# A two-helix minibinder against a MarR family regulator

The target, an alphaproteobacterial MarR family transcriptional regulator: MTDTAAPLPLEDQLCFAVYAAAHAFGQAYRPLLEPHGLTYPQYLVLLQLWEGDDRSVRELGERLFLDSGTLTPLLKRMEAAGWVTRRRDARDARIVRIGLTPKAEALRPVAAAFPASMACAAGLPVEELARLRDTLRALAPRLRQAAGPAPDRPAG

The 64-residue starting binder: HMSPEERRRRQLREKIRDMEEVAETSKKTRRKLEERGNYGLAAGVQEGIENIEREIRKVERKLQ

Predicted structure:
Amino acid sequence: MTDTAAPLPLEDQLCFAVYAAAHAFGQAYRPLLEPHGLTYPQYLVLLQLWEGDDRSVRELGERLFLDSGTLTPLLKRMEAAGWVTRRRDARDARIVRIGLTPKAEALRPVAAAFPASMACAAGLPVEELARLRDTLRALAPRLRQAAGPAPDRPAG
Amino acid sequence: HMSPEERRRRQLREKIRDMEEVAETSKKTRRKLEERGNYGLAAGVQEGIENIEREIRKVERKLQ
Repeated sequence: MTDTAAPLPLEDQLCFAVYAAAHAFGQAYRPLLEPHGLTYPQYLVLLQLWEGDDRSVRELGERLFLDSGTLTPLLKRMEAAGWVTRRRDARDARIVRIGLTPKAEALRPVAAAFPASMACAAGLPVEELARLRDTLRALAPRLRQAAGPAPDRPAG
Repeated sequence: HMSPEERRRRQLREKIRDMEEVAETSKKTRRKLEERGNYGLAAGVQEGIENIEREIRKVERKLQ
């Protein structure tokens, strides 16, 4: 008898369900962001800065779960498009700080309506979406802890 | 050489211009979404337009 202990089909895998949903969010946001010249990852950077301006590149990377290889080119493109400023910290030149521009501040009132648009597009009760968000927020740290300690941090 | 009051008023006018540009882009976006039948997203964009128009009026009052 052949062994039937095969892995779950892709569509039944939890990890793929999360992956597919994340891509679907990016696609759903595109018609809202593209007219302003923004990508979804750039929008996530603005969300962080609207919560608290003048963040270091390291702080942004930690909060967005992006490494510097991804984040630095993204921030350079945002600077070139006039969304952010990039400057060296006055006390430690190794630190790069990111600030909002007037262009970015002007978008904020429009962007405030985007989460409601996404909830409407999802077609699920607000309470169910909130429970899903809370479950996913709790899941990610547990998975990171299971992977073990990160390599030693660079100085500084 | 501008006084502090003149500099503040110039900054407020620049803020209004930036917000008006965002508002016009958003109105075009709303129309395109409506043309494609994306009425749910269009309603959300309309809420965003109302938000930014309210902010423009607040800043305009500071210039009176």

The site is helical and largely apolar. The binder's first helix lies against target Pro35, His36 and Ala106 to Val110; its second follows target Pro109 to Ala121. All structures and binding changes here are computed, and none has been confirmed by measurement.

Mutations are always in the binder, and the residues they touch are the target's. Each candidate is compared with the template, the best design so far.

## Contacts along both helices

Asp18Glu + Thr25Glu + Gly40Glu alters an aspartate skimming Pro102, Lys103 and Ala106, a threonine against Pro35 and His36, and a glycine near Cys120. Following these mutations, the binder is predicted to bind far more weakly. Glu18 reaches Lys103, Glu25 keeps the threonine's partners, and Glu40 grazes Cys120 and Ala121. Carboxylates at 25 and 40 may shed water without compensation.

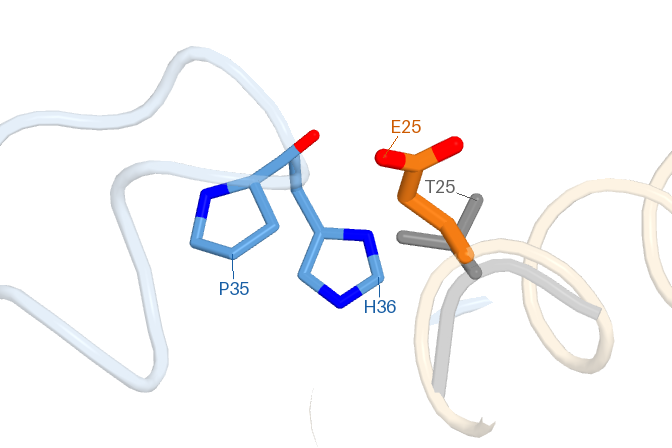
Thr25Glu beside Pro35 and His36, with the old side chain gray, the new one orange and target residues blue. These views use one predicted model apiece and draw its polar contacts as dashes; the text goes by what most predictions agree on, which may be fewer bonds.

In Glu6Gln + Val45Pro + Ile52Ala, Glu6 has no lasting contact, Val45 brushes Leu32 and Ser117, and Ile52 rests on Pro109 and Val110. Carrying these, the binder is essentially unchanged in modelled binding. Ala52 nearly loses contact, while Pro45 meets Leu32 and binder residues 41 and 44 gain backbone hydrogen bonds to Ser117. Gains and losses may cancel.

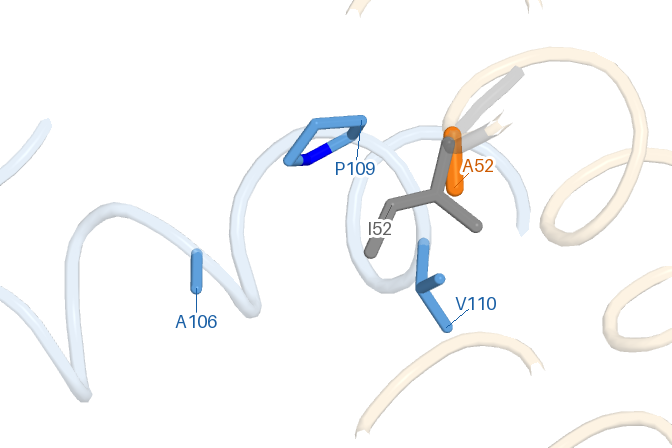
Ile52Ala with target Ala106, Pro109 and Val110.

Met19Gln + Gly44Asp + Glu55Arg replaces a methionine on Ala106, a glycine close to Ala113 and Ser117, and a glutamate on Pro109. In silico, this should lower affinity sharply. No reliable binding mode emerges; a charge in the tight space at 44 is one plausible cause.

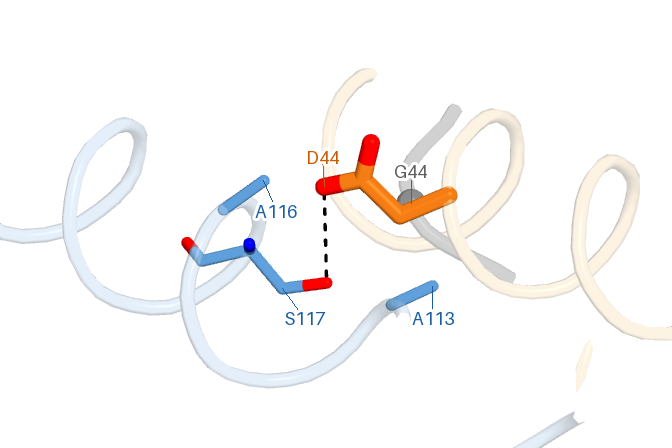
Gly44Asp with target Ala113, Ala116 and Ser117.

## Around target Pro31 to His36

Thr29Ser + Leu41Gln + Glu55Ala changes the residues lying on Pro35, on Ser117 and Ala121, and on Pro109, respectively. Under these mutations, predicted binding is worse. Ser29 and Gln41 hydrogen-bond to the backbones of Pro31 and Ala28, while Ala55 hardly reaches Pro109. The new bonds probably fail to repay the lost apolar packing.

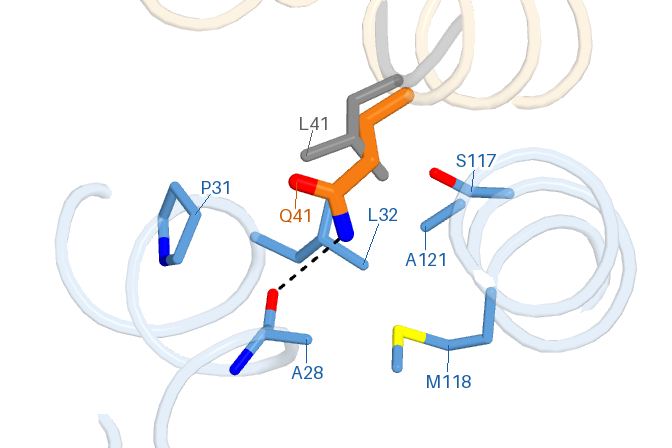
Leu41Gln with target Ala28, Leu32, Ser117 and Ala121.

In Thr29Ile + Ala43Val + Glu47Met, Thr29 sits on Pro35, Ala43 has no stable partner, and Glu47 lies on Ala113. It would seem from the model that this leaves affinity higher, and the candidate becomes the template. Ile29 spans Leu32, Pro35 and His36, Val43 reaches Cys120, and Met47 covers Ala116. Binder Leu33 also meets Pro31, and the backbones of binder Leu41 and Gly44 bond to Ser117. Added hydrophobic contact likely helps, though no one mutation can take the credit.

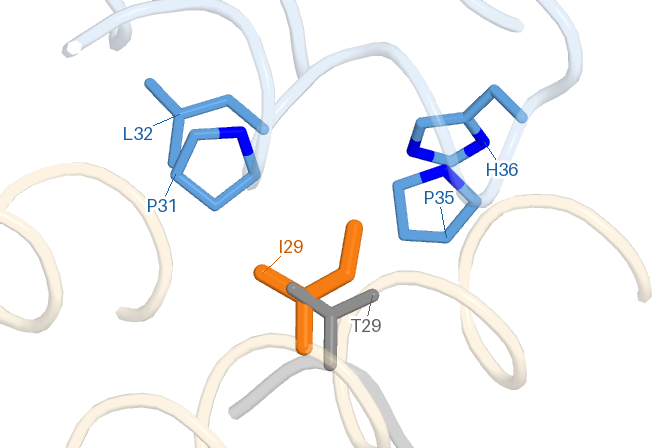
Thr29Ile with target Leu32, Pro35 and His36.

Met19Trp + Ile29Tyr + Leu41Ile alters that new isoleucine, along with the methionine on Ala106 and the leucine on Ser117 and Ala121. Following these changes, computed binding is much weaker. The model finds no convincing placement, perhaps because the aromatic rings are too bulky for sites that hold aliphatic chains.

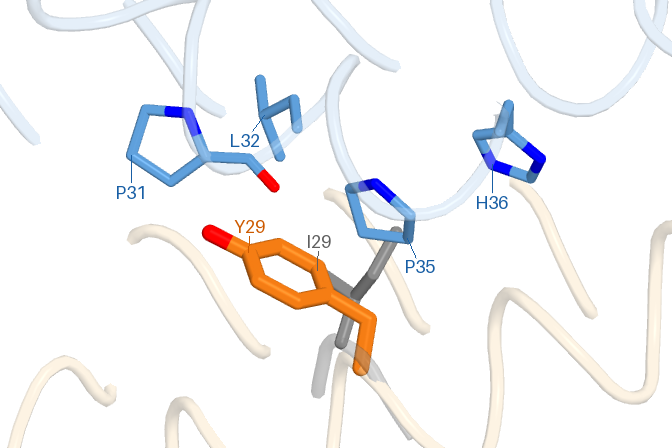
Ile29Tyr with target Leu32, Pro35 and His36.

## The stretch from target Pro102 to Ser117

Asp18Ser + Val22Ala + Leu33Val shortens the aspartate near Pro102, the valine on Ala106, Leu107 and Val110, and the leucine on Pro31. Carrying these, the binder is predicted to be severely impaired. Ser18 remains peripheral, Ala22 only grazes His36 and Ala106, and Val33 loses Pro31. Binder Leu41 gains Leu32 but gives up Ala121 and its Ser117 bond. The smaller side chains probably leave the interface underfilled.

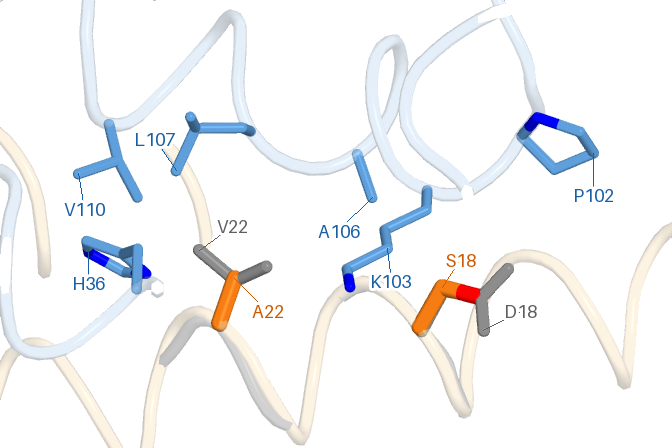
Val22Ala and Asp18Ser with target Pro102, Ala106, Leu107 and Val110.

In Gly44Val + Gly48Arg + Ile52Leu, Gly44 bonds to Ser117, Gly48 skims Pro109, Val110 and Ala113, and Ile52 covers Pro109 and Val110. In silico, affinity should fall steeply. No dependable complex forms. The glycines lie a helical turn apart, facing the target, so side chains there probably push the helices apart.

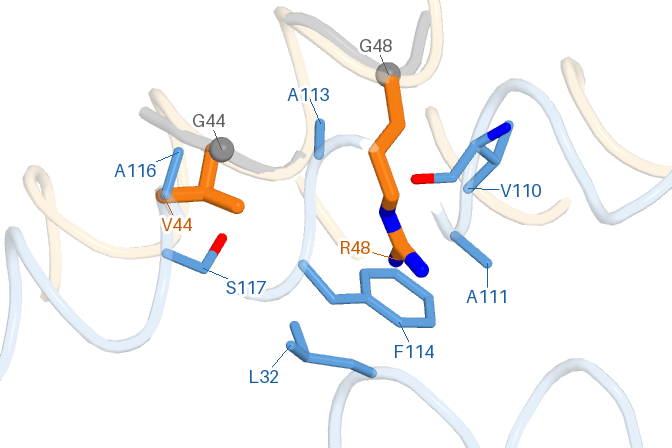
Gly44Val and Gly48Arg laid onto the template's pose, with target Val110, Ala113, Phe114 and Ser117.

Gly44Leu + Gly48Val + Glu55Phe changes the same glycines and the glutamate on Pro109. Under this set, modelled binding is far worse. The binder's position is again uncertain. Since these replacements are all apolar, crowding is a likelier explanation than charge.

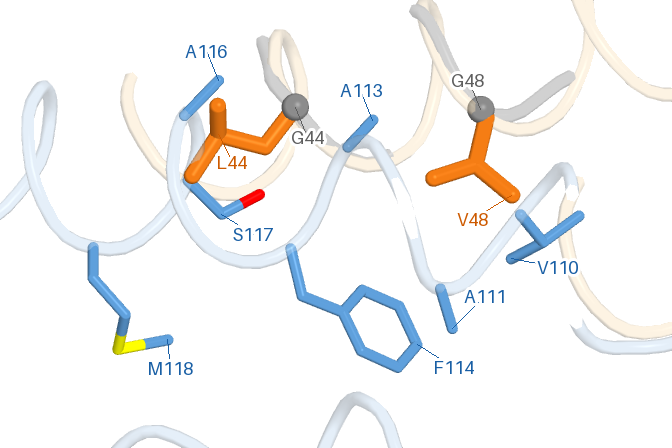
Gly44Leu and Gly48Val laid onto the template's pose, with target Val110, Ala113, Phe114 and Ser117.

Val22Thr + Asn51Asp + Glu55Trp replaces the valine on Ala106, Leu107 and Val110, an asparagine hydrogen-bonded to the Pro109 backbone, and Glu55 on the same proline. These would seem to leave predicted affinity much lower, with no credible docked structure. Aspartate cannot normally donate to a backbone carbonyl, and threonine brings a hydroxyl into an apolar patch; either could contribute.

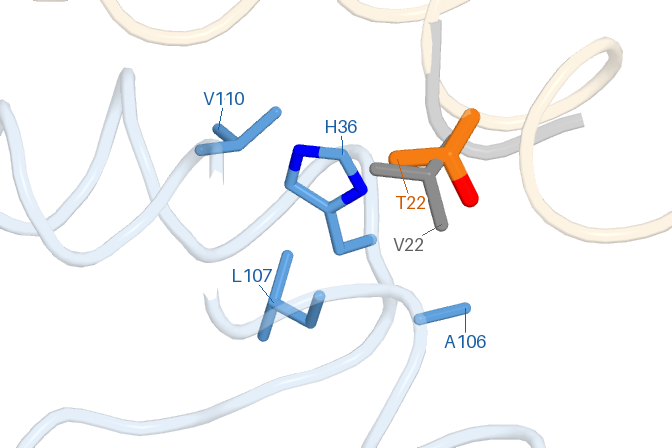
Val22Thr laid onto the template's pose, with target Ala106, Leu107 and Val110.

Asp18Glu + Val22Ile + Leu33Gln revisits the residues near Pro102, on the Leu107 patch and on Pro31. Following these mutations, the binder is expected to bind more weakly. Glu18 meets Lys103 and Ala106, Ile22 adds His36, and Gln33 keeps Pro31. However, binder Ile29 loses His36, Gly44 its Ser117 bond, and Ile52 its hold on Pro109, suggesting that extra bulk shifts the binder.

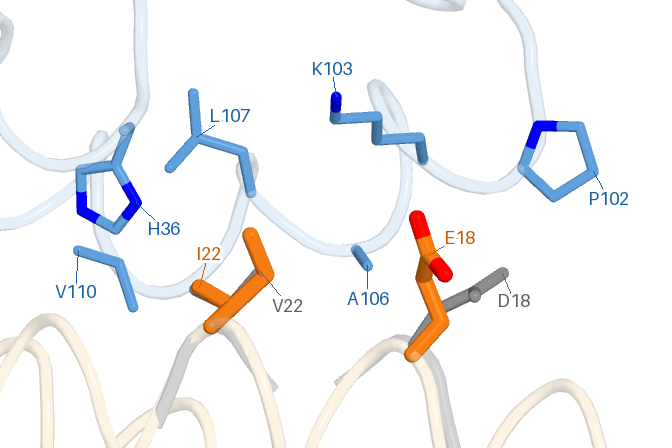
Val22Ile and Asp18Glu with target His36, Lys103, Ala106 and Leu107.

## Target Ser117 to Ala121 and the flanking contacts

In Gly40Leu + Val43Trp + Gly44Thr, Gly40 lies near Ser117, Cys120 and Ala121, Val43 touches Cys120, and Gly44 bonds to Ser117. Carrying these, the binder is greatly impaired in computed binding. Leu40 reaches Cys120, and Thr44 contacts Ala116 and bonds to Ser117. Yet Trp43 finds no partner, and binder Ile29, Leu33 and Leu41 all lose interactions, as though the helix were wedged outward.

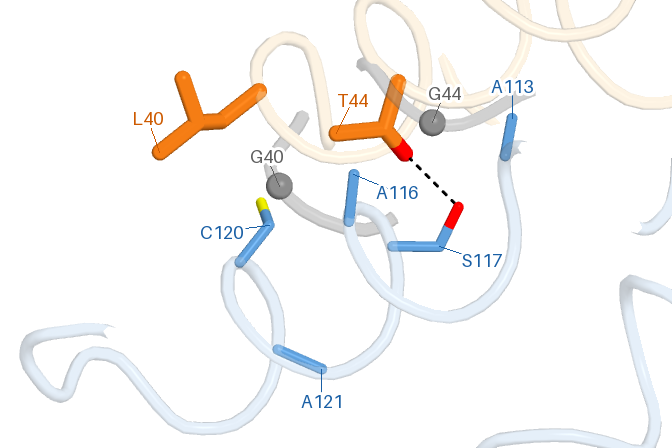
Gly44Thr and Gly40Leu with target Ala116, Ser117, Cys120 and Ala121.

Leu33Val + Leu41Asn + Asn51Ile swaps the leucine on Pro31, the leucine on Ser117 and Ala121, and the asparagine bonded to Pro109. In silico, this should reduce affinity greatly. No trustworthy arrangement is found, plausibly because apolar packing and a side-chain hydrogen bond are sacrificed together.

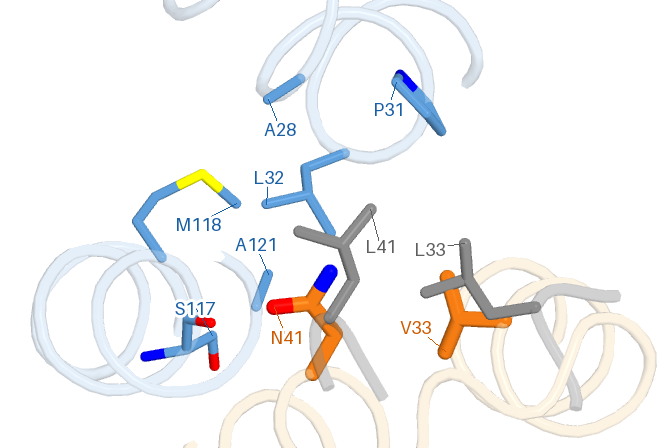
Leu41Asn and Leu33Val with target Pro31, Ser117 and Ala121.

Glu24Ala + Arg30Lys + Ile52Ala changes two residues without lasting target contact, plus the isoleucine on Pro109 and Val110. Under these mutations, predicted binding is about the same. Ala24 and Lys30 remain uninvolved, and Ala52 only brushes its partners. With no new contact to compensate, the bulk of Ile52 appears dispensable.

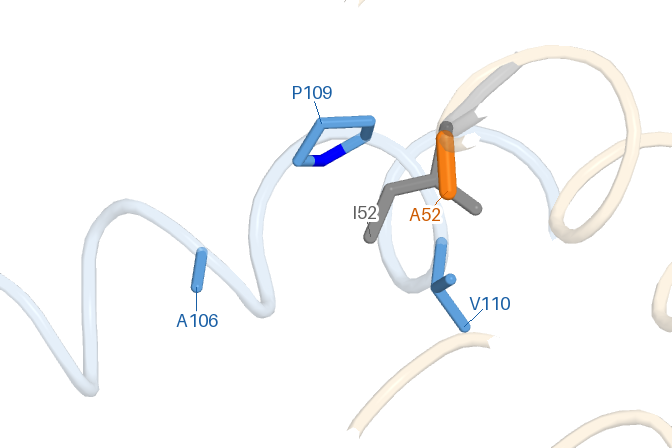
Ile52Ala with target Pro109 and Val110.

Ile29Val + Val43Gly + Glu55His alters the residues on Leu32, Pro35 and His36, on Cys120, and on Pro109. It would seem that this leaves modelled affinity far lower. His55 retains Pro109, but Val29 misses His36, Gly43 loses Cys120, and the backbone bonds to Ser117 vanish. Reduced packing and a more flexible second helix may be responsible.

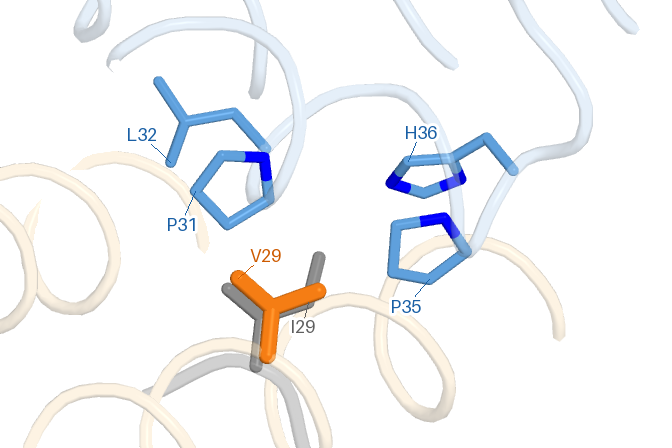
Ile29Val with target Leu32, Pro35 and His36.

In Asp18Leu + Ser26Thr + Gly40Ala, all the original residues make glancing contacts: Asp18 with Pro102, Lys103 and Ala106, Ser26 with His36 and Val110, and Gly40 with Ser117, Cys120 and Ala121. Following these mutations, the binder is predicted to bind more strongly and becomes the template. Leu18 settles on Pro102, Thr26 on Val110, and Ala40 on Cys120 and Ala121. This modest added apolar surface apparently outweighs the loss of contacts from binder Ile29 to His36, Leu33 to Pro31 and Leu41 to Ala121.

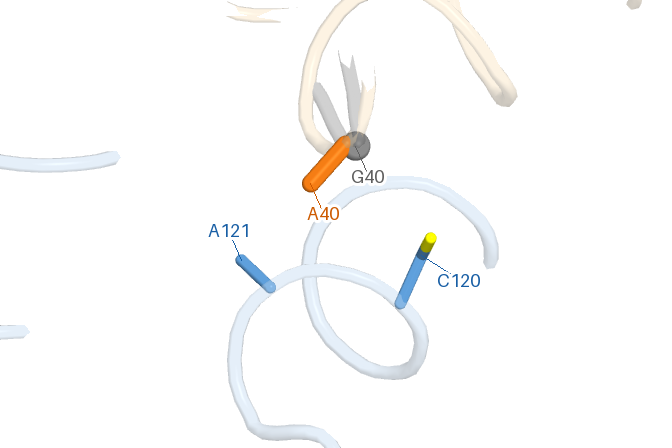
Gly40Ala with target Cys120 and Ala121.

## The whole interface

The best design carries Asp18Leu + Ser26Thr + Thr29Ile + Gly40Ala + Ala43Val + Glu47Met: HMSPEERRRRQLREKIRLMEEVAETTKKIRRKLEERGNYALAVGVQMGIENIEREIRKVERKLQ

Its interface is modelled with confidence, and its predicted binding is far better than that of the start.

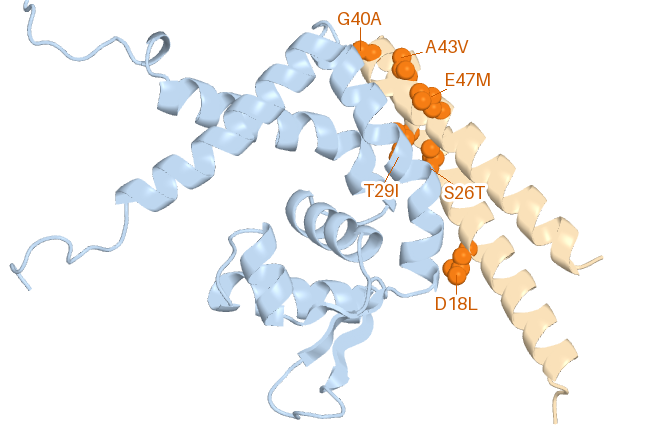
The final complex, with the target pale blue, the binder pale orange and the side chains that differ from the start as orange spheres.

The predictions favor closely fitted, mostly apolar side chains, though every candidate combined mutations, so individual preferences are inferred. On the first helix, these are Leu18 on target Pro102, Met19 on Ala106, Val22 and Thr26 around Val110, and Thr25 and Ile29 around Pro35.

On the second helix, they favor Ala40, Leu41, Val43 and Met47 against target Ala116 to Ala121, glycines at 44 and 48 for close approach, backbone bonds to Ser117, and Asn51 bonding to the Pro109 backbone. Position 52 tolerates alanine, while Glu55 remains on Pro109 in the best design.

They argue against side chains at 44 or 48, aromatics at 19, 29, 43 or 55, new carboxylates on the apolar surface, polar replacements for Leu41, and trimming Val22, Ile29 or Val43.